Biochemist: An isoleucine at the very end of the target chain sits in this site. The target is arsenate reductase (glutaredoxin) from a Marinimicrobia bacterium, and the binder is an antibody Fv.

Target sequence: MRILEDLNIDYEVINYLKDPPSIDDLKIISKKLNLRPKQFIRKGEKDFLNNSINCFIDDDTKLFELMNMYPKIIERPIILINEKGCIGRPPENIYKII

Starting VH and VL: VH: QVQLVQSGAEVKKPGSSVKVSCKASGGTFSNFSYSWVRQAPGQGLEWMGSISPKKGTTNYAQKFQGRVTITADESTSTAYMELSSLRSEDTAVYYCARADPLVLDHWGQGTLVTVSS VL: DIQMTQSPSSVSASVGDRVTITCRASQGIDMLVNWYQQKPGKAPKLLIYAASFLQSGVPSRFSGSGSGTDFTLTISSLQPEDFATYYCQQFRKLWTFGQGTKVEIK

Backbone model:
């Protein structure tokens, strides 16, 4: 994050736990990440396991619905800059979107 | 799909001014920054300045400070570069380039400006 | 201003050769350097961004490395379409291009 501030880049870190993203927001996030929802889902989360979400792993529409319902299964941190985004783990991923 | 289309070639006399346009498509215009880069015949690339329409800020290379003005019109999705007090060494191809936010990944086709007496 | 110094100014090489171009920044710029390819009469084309990331659609024979002040663009096996001029460009503080390196076939 320091490099983004030093470069005066406006960025957003998505906080899923307080403000769960809408299904439309998740589609925008998927486009900015250039990743399908199965590529930014936390498969080790209790909500993922307890709701058998692996049964829908290839169904993008269903995964967006489940991510909206169970926000803890969304990978974090997600950093958005204008039309792009990255998963901020490892932190060096931010260099992919500046 | 991103496209930057520049205005056509110009022939100018020394002491006059030129204004080159760069119409952008693809994405939300104000989310990007727009740079102007020139290239004299047989020479390298030279950054002239940039505009960030969302922030309303401009930056100019020291060499061009006072002679270059970069503007943007969000309603037409067009960036402009105006260079005044033209000299023969200003003969060059002028490129616009777009960044999101800092990497110049899309370039216009270039505009040849010829300054001759 | 941050100056970018490229070397060599030109390279004469054969198809299949490994070509290495270097760029030195006048001060530390982290990984904030891009590499561009330009063919005569064409706009520059981004090859490598942020020192080492390959731009979409660019062949994997192109790679970049370095951080701080010293940066390298490598073409692992030169192809006929790689004859062009190559520029480094810093974006740590505004934008500054190197003077270019012309790659020619021997």
């Amino acid at each position: 994050m320091r490099i983004l501030e030093d470069l005066n880049i406006d960025y957003e870190v998505i906080n899923y736990l307080k403000d769960p993203p809408s299904i439309d927001d998740l589609k925008i996030i998927s486009k900015k990440l250039n990743l399908r929802p199965k590529q930014f889902i936390r498969k080790g989360e209790k909500d993922f396991l307890n709701n058998s979400i692996n049964c829908f792993i290839d169904d993008d529409t269903k995964l967006f619905e489940l991510m909206n319902m169970y926000p803890k299964i969304i990978e974090r941190p997600i950093i958005l800059i204008n039309e792009k985004g990255c998963i901020g783990r490892p932190p060096e991923n931010i260099y992919k979107i500046i | 799909q991103v496209q930057l289309v520049q205005s056509g070639a110009e022939v100018k006399k020394p002491g006059s001014s030129v204004k080159v346009s760069c119409k952008a498509s693809g994405g939300t215009f104000s989310n990007f920054s727009y740079s102007w880069v020139r290239q004299a015949p047989g020479q390298g690339l030279e950054w002239m300045g940039s505009i960030s329409p969302k922030k309303g800020t401009t930056n100019y290379a020291q060499k061009f400070q006072g002679r270059v003005t970069i503007t943007a019109d969000e309603s037409t999705s067009t960036a402009y570069m105006e260079l005044s007090s033209l000299r023969s060494e200003d003969t060059a191809v002028y490129y616009c380039a777009r960044a999101d936010p800092l990497v110049l990944d899309h370039w216009g086709q270039g505009t040849l400006v010829t300054v001759s007496s | 201003d941050i100056q970018m110094t490229q070397s060599p100014s030109s390279v004469s090489a054969s198809v299949g050769d490994r070509v290495t171009i270097t760029c030195r920044a006048s001060q530390g710029i982290d990984m904030l350097v891009n590499w561009y390819q330009q063919k005569p009469g064409k706009a520059p084309k981004l090859l490598i961004y942020a020192a080492s990331f390959l731009q979409s659609g660019v062949p994997s024979r192109f790679s970049g490395s370095g951080s701080g002040t010293d940066f390298t663009l490598t073409i692992s096996s030169l192809q006929p379409e790689d004859f062009a001029t190559y520029y480094c460009q810093q974006f740590r503080k505004l934008w500054t291009f190197g003077q270019g390196t012309k790659v020619e076939i021997k």

How do they meet?

Structural biologist: The structures and binding outcomes here all come from a prediction model, not from measurement. Numbering is sequential along each chain, and binder residues carry VH or VL, while unlabelled ones belong to the target.

That isoleucine, Ile98, forms a hydrophobic patch with Leu7, Ile9 and Ile81, covered by CDR-H3. Other VH contacts reach the polar Asn8, Asn82, Glu83 and Lys84, while VL lies against the helical Asp6, Leu7, Tyr95 and Lys96. This design is our first parent, meaning the best so far.

Biochemist: What is the impact of VH Asp100 to Arg with VL Arg92 to Leu?

Structural biologist: Predicted binding strength decreases sharply. In the parent, VH Asp100 hydrogen-bonds to Asn82 and lies against Lys84, while VL Arg92 makes a salt bridge with Asp6. The variant has no reliable pose, but putting a positive charge beside Lys84 and removing one beside Asp6 could both hurt.

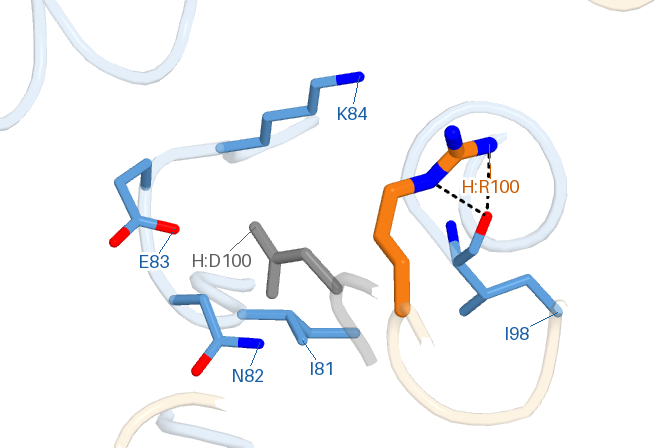
VH Asp100 to Arg near Asn82 and Lys84, with the old side chain gray, the new one orange and target residues blue. The close-ups each come from a single predicted structure, whose polar contacts are dashed; the text follows the consensus of the predictions, so the two can differ.

Biochemist: How do you rate VH Lys55 to Tyr, VL Met31 to Phe and VL Arg92 to Asn?

Structural biologist: Very harmful to predicted binding. In the parent, VH Lys55 hydrogen-bonds to the Asn8 backbone, VL Met31 grazes Tyr95 and VL Arg92 pairs with Asp6. The new placement is uncertain, though asparagine cannot supply that salt bridge.

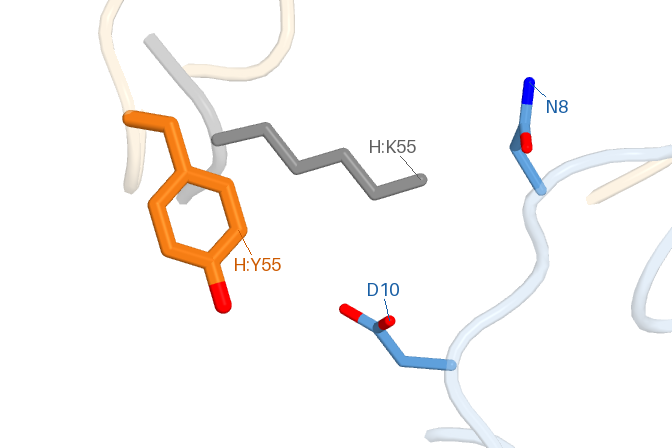
VH Lys55 to Tyr, overlaid on the parent's pose beside Asn8 and Asp10.

Biochemist: Will VH Ala99 to Gly with VL Tyr49 to Phe let the binder engage more strongly?

Structural biologist: Yes, more strongly in the model, and this becomes the parent. VH position 99 makes no steady contact either way, and framework VL Phe49 rests on Lys96 as the tyrosine does. Elsewhere, VH Lys54 gains a hydrogen bond to Asn82 and VH Lys55 to Asn8, while CDR-H1 releases Glu83 and VH Asp100 loses its bond to Asn82. Glycine may let the loops resettle, but neither replacement is isolated.

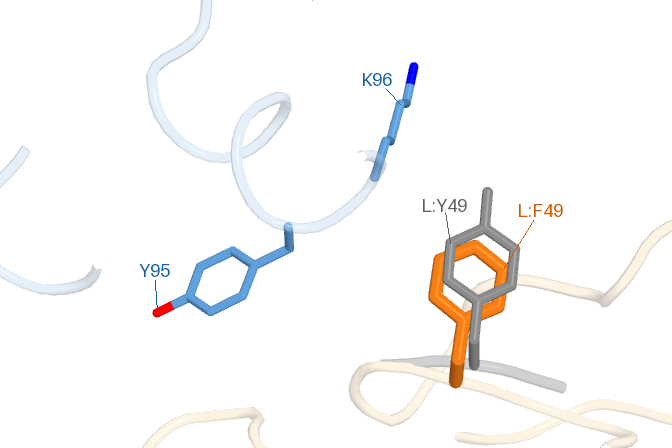
VL Tyr49 to Phe beside Tyr95 and Lys96.

Biochemist: Were this parent to carry VH Lys55 to Leu and VH Val103 to Leu, how would it fare?

Structural biologist: Likely far worse. VH Leu55 only brushes Asn8 and Asp10, giving up lysine's hydrogen bonds to the former and its salt bridge with the latter. VH Leu103 still touches Ile98, but valine's backbone hydrogen bond is gone. Hydrophobic contact apparently cannot make up for these polar links.

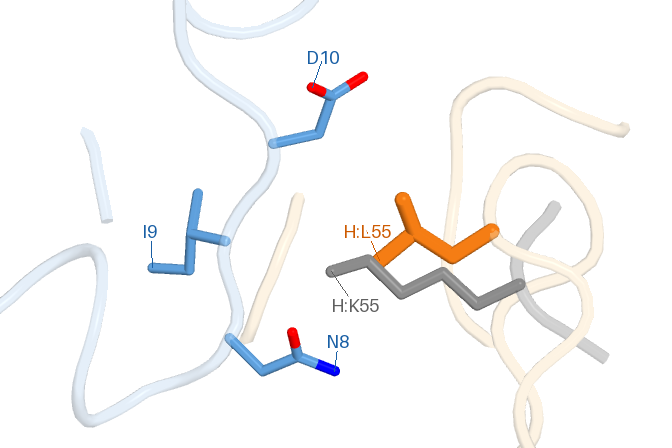
VH Lys55 to Leu beside Asn8, Ile9 and Asp10.

Biochemist: How does VH Asn31 to Tyr with VL Leu32 to Trp compare?

Structural biologist: It probably underperforms the parent badly, and the model cannot place it confidently. VH Asn31 normally contacts Asn82, and VL Leu32 nestles among Ile3, Leu7 and Tyr95. Large rings may crowd either spot.

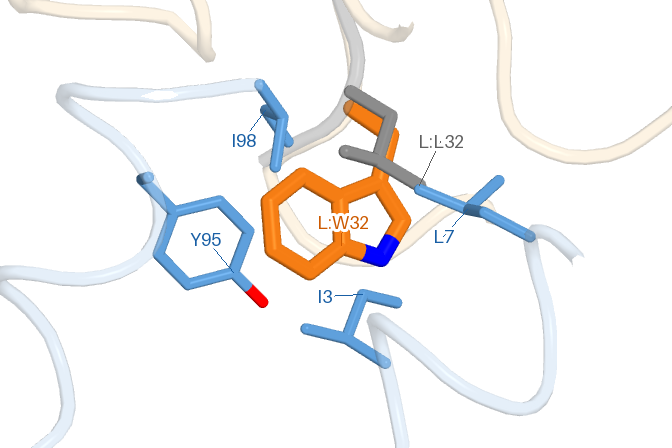
VL Leu32 to Trp, overlaid on the parent's pose among Ile3, Leu7 and Tyr95.

Biochemist: What do VH Lys55 to Ile, VL Leu32 to Arg and VL Phe53 to Tyr do?

Structural biologist: Computed binding strength falls steeply, with no dependable pose. Isoleucine cannot reproduce the polar contacts of VH Lys55, and arginine brings charge into the hydrophobic surroundings of VL Leu32. VL Phe53 lies on Tyr95 and Lys96, and the effect of adding a hydroxyl there cannot be separated out.

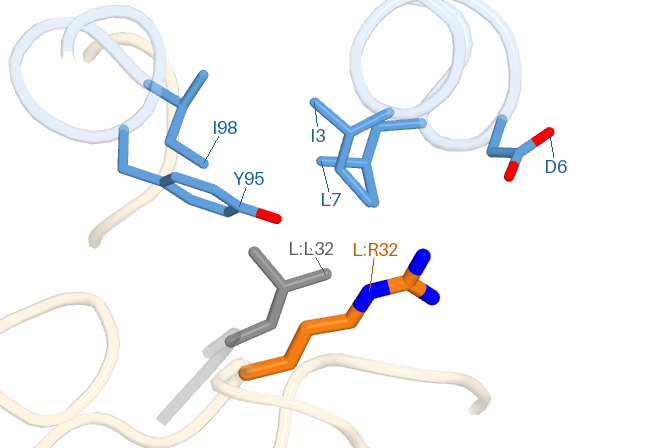
VL Leu32 to Arg, overlaid on the parent's pose near Ile3, Asp6, Leu7 and Tyr95.

Biochemist: How would you rate VH Asp100 to Leu with VL Phe53 to Met?

Structural biologist: Very harmful, most likely. In this parent VH Asp100 forms a salt bridge with Lys84, which leucine cannot make, and methionine removes the flat ring against Tyr95 and Lys96. Either loss could matter, but the new geometry is unresolved.

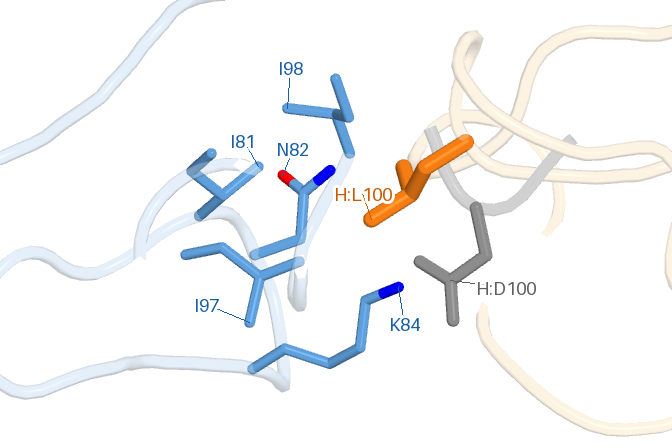
VH Asp100 to Leu, overlaid on the parent's pose near Asn82, Lys84 and Ile98.

Biochemist: Will VH Asp100 to Gly with VL Ala50 to Leu strengthen engagement?

Structural biologist: No, it is predicted to bind far less strongly. Glycine also abandons the charge pair with Lys84, and leucine may be too large where VL Ala50 meets Tyr95. Without a trustworthy pose, both explanations remain inferences.

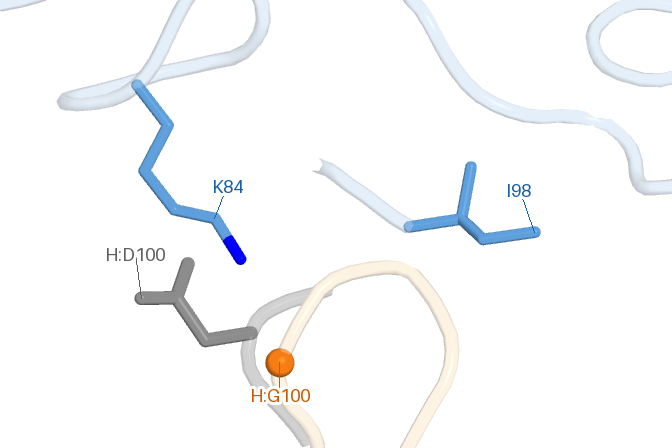
VH Asp100 to Gly, overlaid on the parent's pose beside Lys84 and Ile98.

Biochemist: How would the binder fare with VH Asp100 to Glu, VH Val103 to Tyr and VL Phe53 to Val?

Structural biologist: Likely far worse than the parent, with no settled placement. Glutamate keeps the charge facing Lys84 but reaches farther, tyrosine adds bulk at Ile98, and valine offers less surface to Tyr95 and Lys96. Keeping the acid is not enough in this combination.

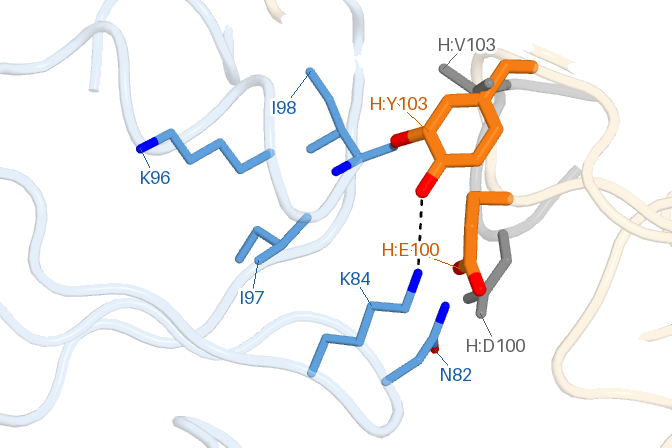
VH Asp100 to Glu and VH Val103 to Tyr near Lys84, Lys96 and Ile98.

Biochemist: Evaluate VH Asn31 to Ser with VL Leu32 to Tyr.

Structural biologist: It probably falls far short of the parent. Serine may cover less of Asn82, and tyrosine may fit poorly among Ile3, Leu7 and Tyr95, though the new contacts are unknown. Trp, Arg and Tyr all exceed VL Leu32 in size, suggesting limited room, but each comes with other replacements.

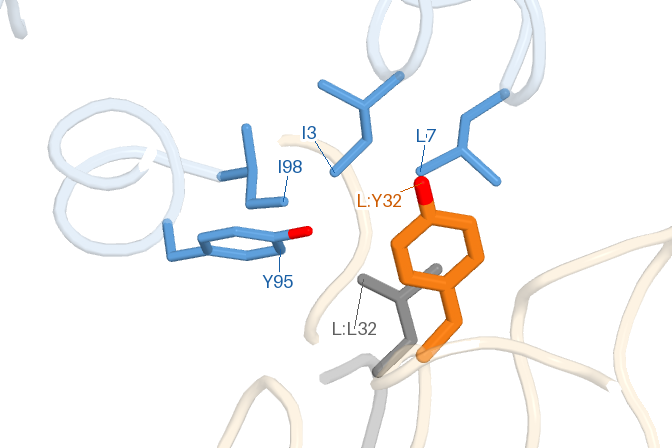
VL Leu32 to Tyr among Ile3, Leu7, Tyr95 and Ile98.

Biochemist: What is the impact of VH Leu102 to Ile, VL Met31 to Arg and VL Phe91 to Tyr?

Structural biologist: Predicted binding strength increases, and all three carry forward. VH Ile102 trades side-chain contact with Leu7 for Ile98, keeping Ile9 and its backbone hydrogen bond to Ile98. VL Tyr91 leaves Ile98 and merely skims Leu7. VL Arg31 lies on Tyr95 as methionine does, while neighbouring VL Asp30 now touches and hydrogen-bonds to that tyrosine. The gain could come from either region.

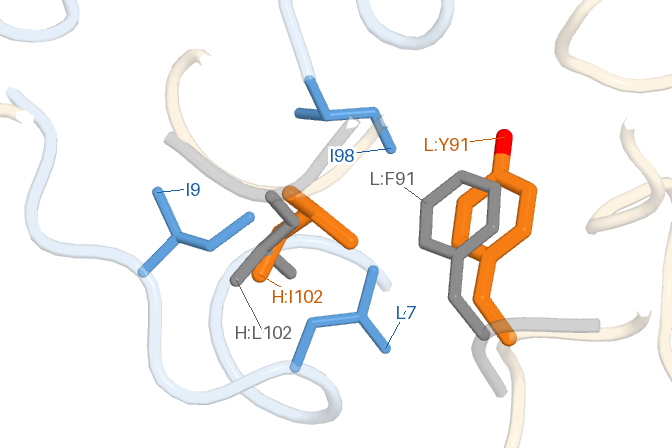
VH Leu102 to Ile and VL Phe91 to Tyr near Leu7, Ile9 and Ile98.

Biochemist: Rate VH Pro101 to Phe, VL Phe49 to Leu and VL Ala50 to Leu.

Structural biologist: Most likely very harmful, and no convincing pose emerges. VH Pro101 fits against Ile9, Ile81 and Ile98, where phenylalanine would add bulk and remove a backbone constraint. The VL replacements could also disturb packing at Lys96 and Tyr95.

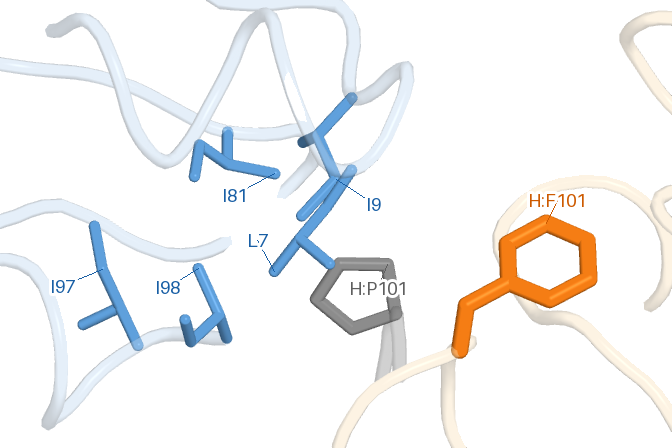
VH Pro101 to Phe, overlaid on the parent's pose among Ile9, Ile81 and Ile98.

Biochemist: Will VH Leu104 to Pro with VL Tyr91 to Gln make it engage more strongly?

Structural biologist: Yes, stronger binding is expected, making this the parent. VH position 104 has no steady target contact before or after, and VL position 91 still only grazes Leu7, so their own contacts don't explain it. Elsewhere, VH Ile102 picks up Leu7 and VL Arg92 picks up Ile3, while VL Asp30 loses Tyr95. An indirect effect on loop shape is plausible.

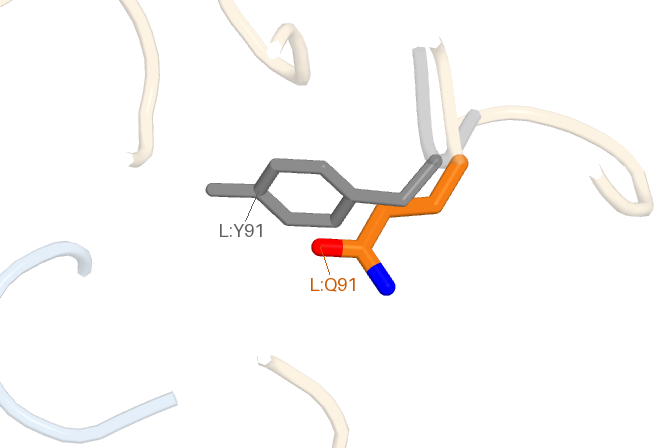
VL Tyr91 to Gln, with no target residue near enough to draw.

Biochemist: Were it to carry VH Lys54 to Leu and VH Pro101 to Gly, how would it do?

Structural biologist: Likely much worse than the parent. Leucine loses the hydrogen bond to Asn82, and glycine gives up proline's packing among the isoleucines, only brushing Lys84 and Ile98. VH Asn31 also releases Asn82, and VH Lys55 loses a hydrogen bond to Asn8, suggesting a wider loosening.

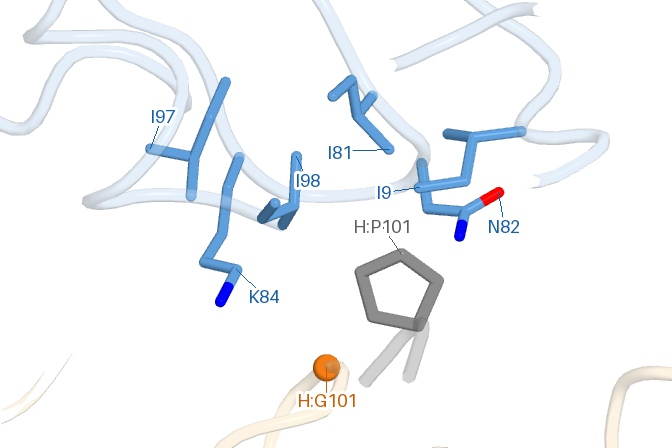
VH Pro101 to Gly near Ile9, Ile81, Lys84 and Ile98.

Biochemist: How does VH Pro101 to Tyr with VH Ile102 to Met compare?

Structural biologist: It probably underperforms by a wide margin. The parent's pair covers Leu7, Ile9, Ile81 and Ile98, and the variant cannot be placed reliably. Designs with both larger and smaller residues at VH position 101 suffer, so proline's shape may matter, although no design changes it alone.

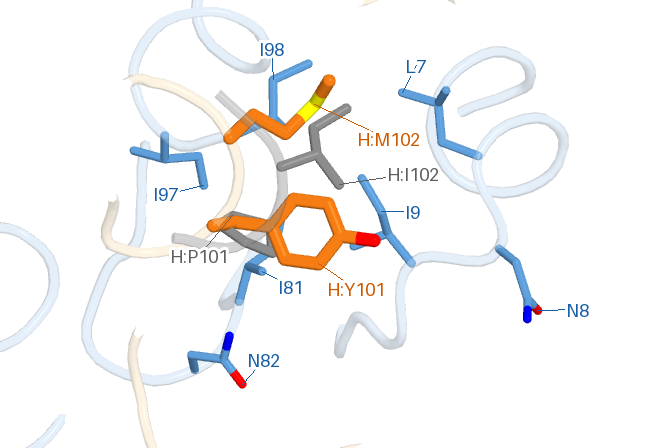
VH Pro101 to Tyr and VH Ile102 to Met near Leu7, Ile9, Ile81 and Ile98.

Biochemist: What is the effect of VH Thr57 to Gln with VL Arg31 to Phe?

Structural biologist: Modelled binding strength decreases, so the parent stays. VH Gln57 turns a glancing contact with Asn8 into a hydrogen bond, and VL Phe31 keeps the packing on Tyr95. VH Asp100 regains its bond to Asn82, while VH Lys55 no longer packs against Asn8. These contacts don't clearly explain the decline, and added hydrogen bonds evidently guarantee nothing.

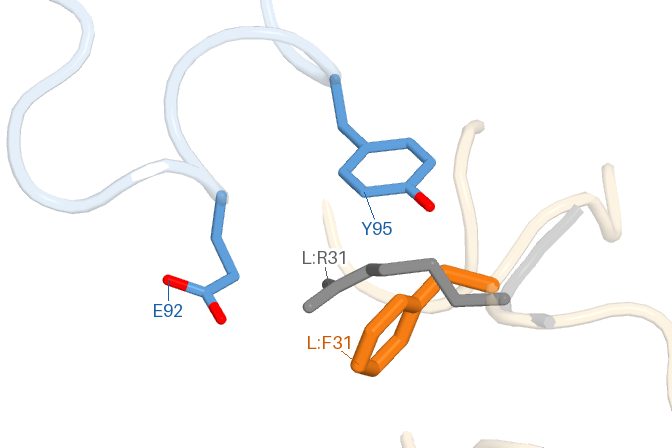
VL Arg31 to Phe beside Glu92 and Tyr95.

Biochemist: Which design is best overall?

Structural biologist: The current parent, with a confident modelled interface and far better predicted binding than the start. It carries VH Ala99 to Gly, VH Leu102 to Ile, VH Leu104 to Pro, VL Met31 to Arg, VL Tyr49 to Phe and VL Phe91 to Gln.

Its sequence: VH: QVQLVQSGAEVKKPGSSVKVSCKASGGTFSNFSYSWVRQAPGQGLEWMGSISPKKGTTNYAQKFQGRVTITADESTSTAYMELSSLRSEDTAVYYCARGDPIVPDHWGQGTLVTVSS VL: DIQMTQSPSSVSASVGDRVTITCRASQGIDRLVNWYQQKPGKAPKLLIFAASFLQSGVPSRFSGSGSGTDFTLTISSLQPEDFATYYCQQQRKLWTFGQGTKVEIK

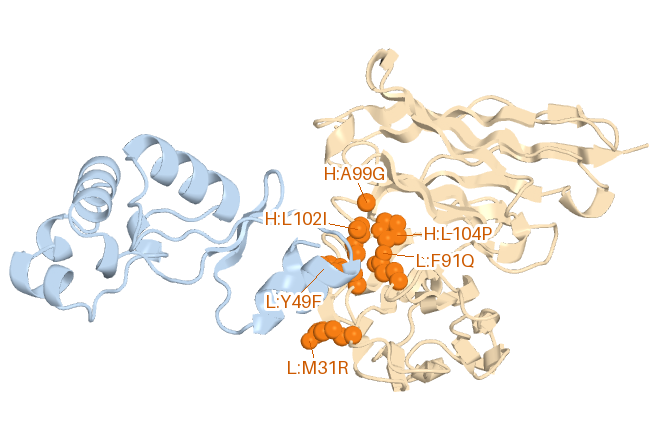
The final complex, with the target pale blue, the binder pale orange and side chains differing from the start as orange spheres.

Biochemist: So what does this target want from a binder?

Structural biologist: The predictions favor compact hydrophobic residues at the centre: VH Pro101, VH Ile102 and VH Val103, the latter two also holding Ile98 through backbone hydrogen bonds. Around them, they favor complementary charges, with VH Asp100 at Lys84, VH Lys55 at Asp10 and VL Arg92 at Asp6. Polar partners complete that rim: VH Asn31 and VH Lys54 for Asn82, and VH Lys55 for Asn8. Against Tyr95 and Lys96, they favor a small VL Ala50, an aliphatic VL Leu32, the long VL Arg31 and the rings of VL Phe49 and VL Phe53.

They disfavor designs that remove those charge pairs, replace the central proline or enlarge VL Leu32, VL Ala50 or VH Val103. The gains come from designs that largely preserve the packing while adjusting the residues within and beside it. Since every design combines replacements, these preferences are inferred from the overall pattern.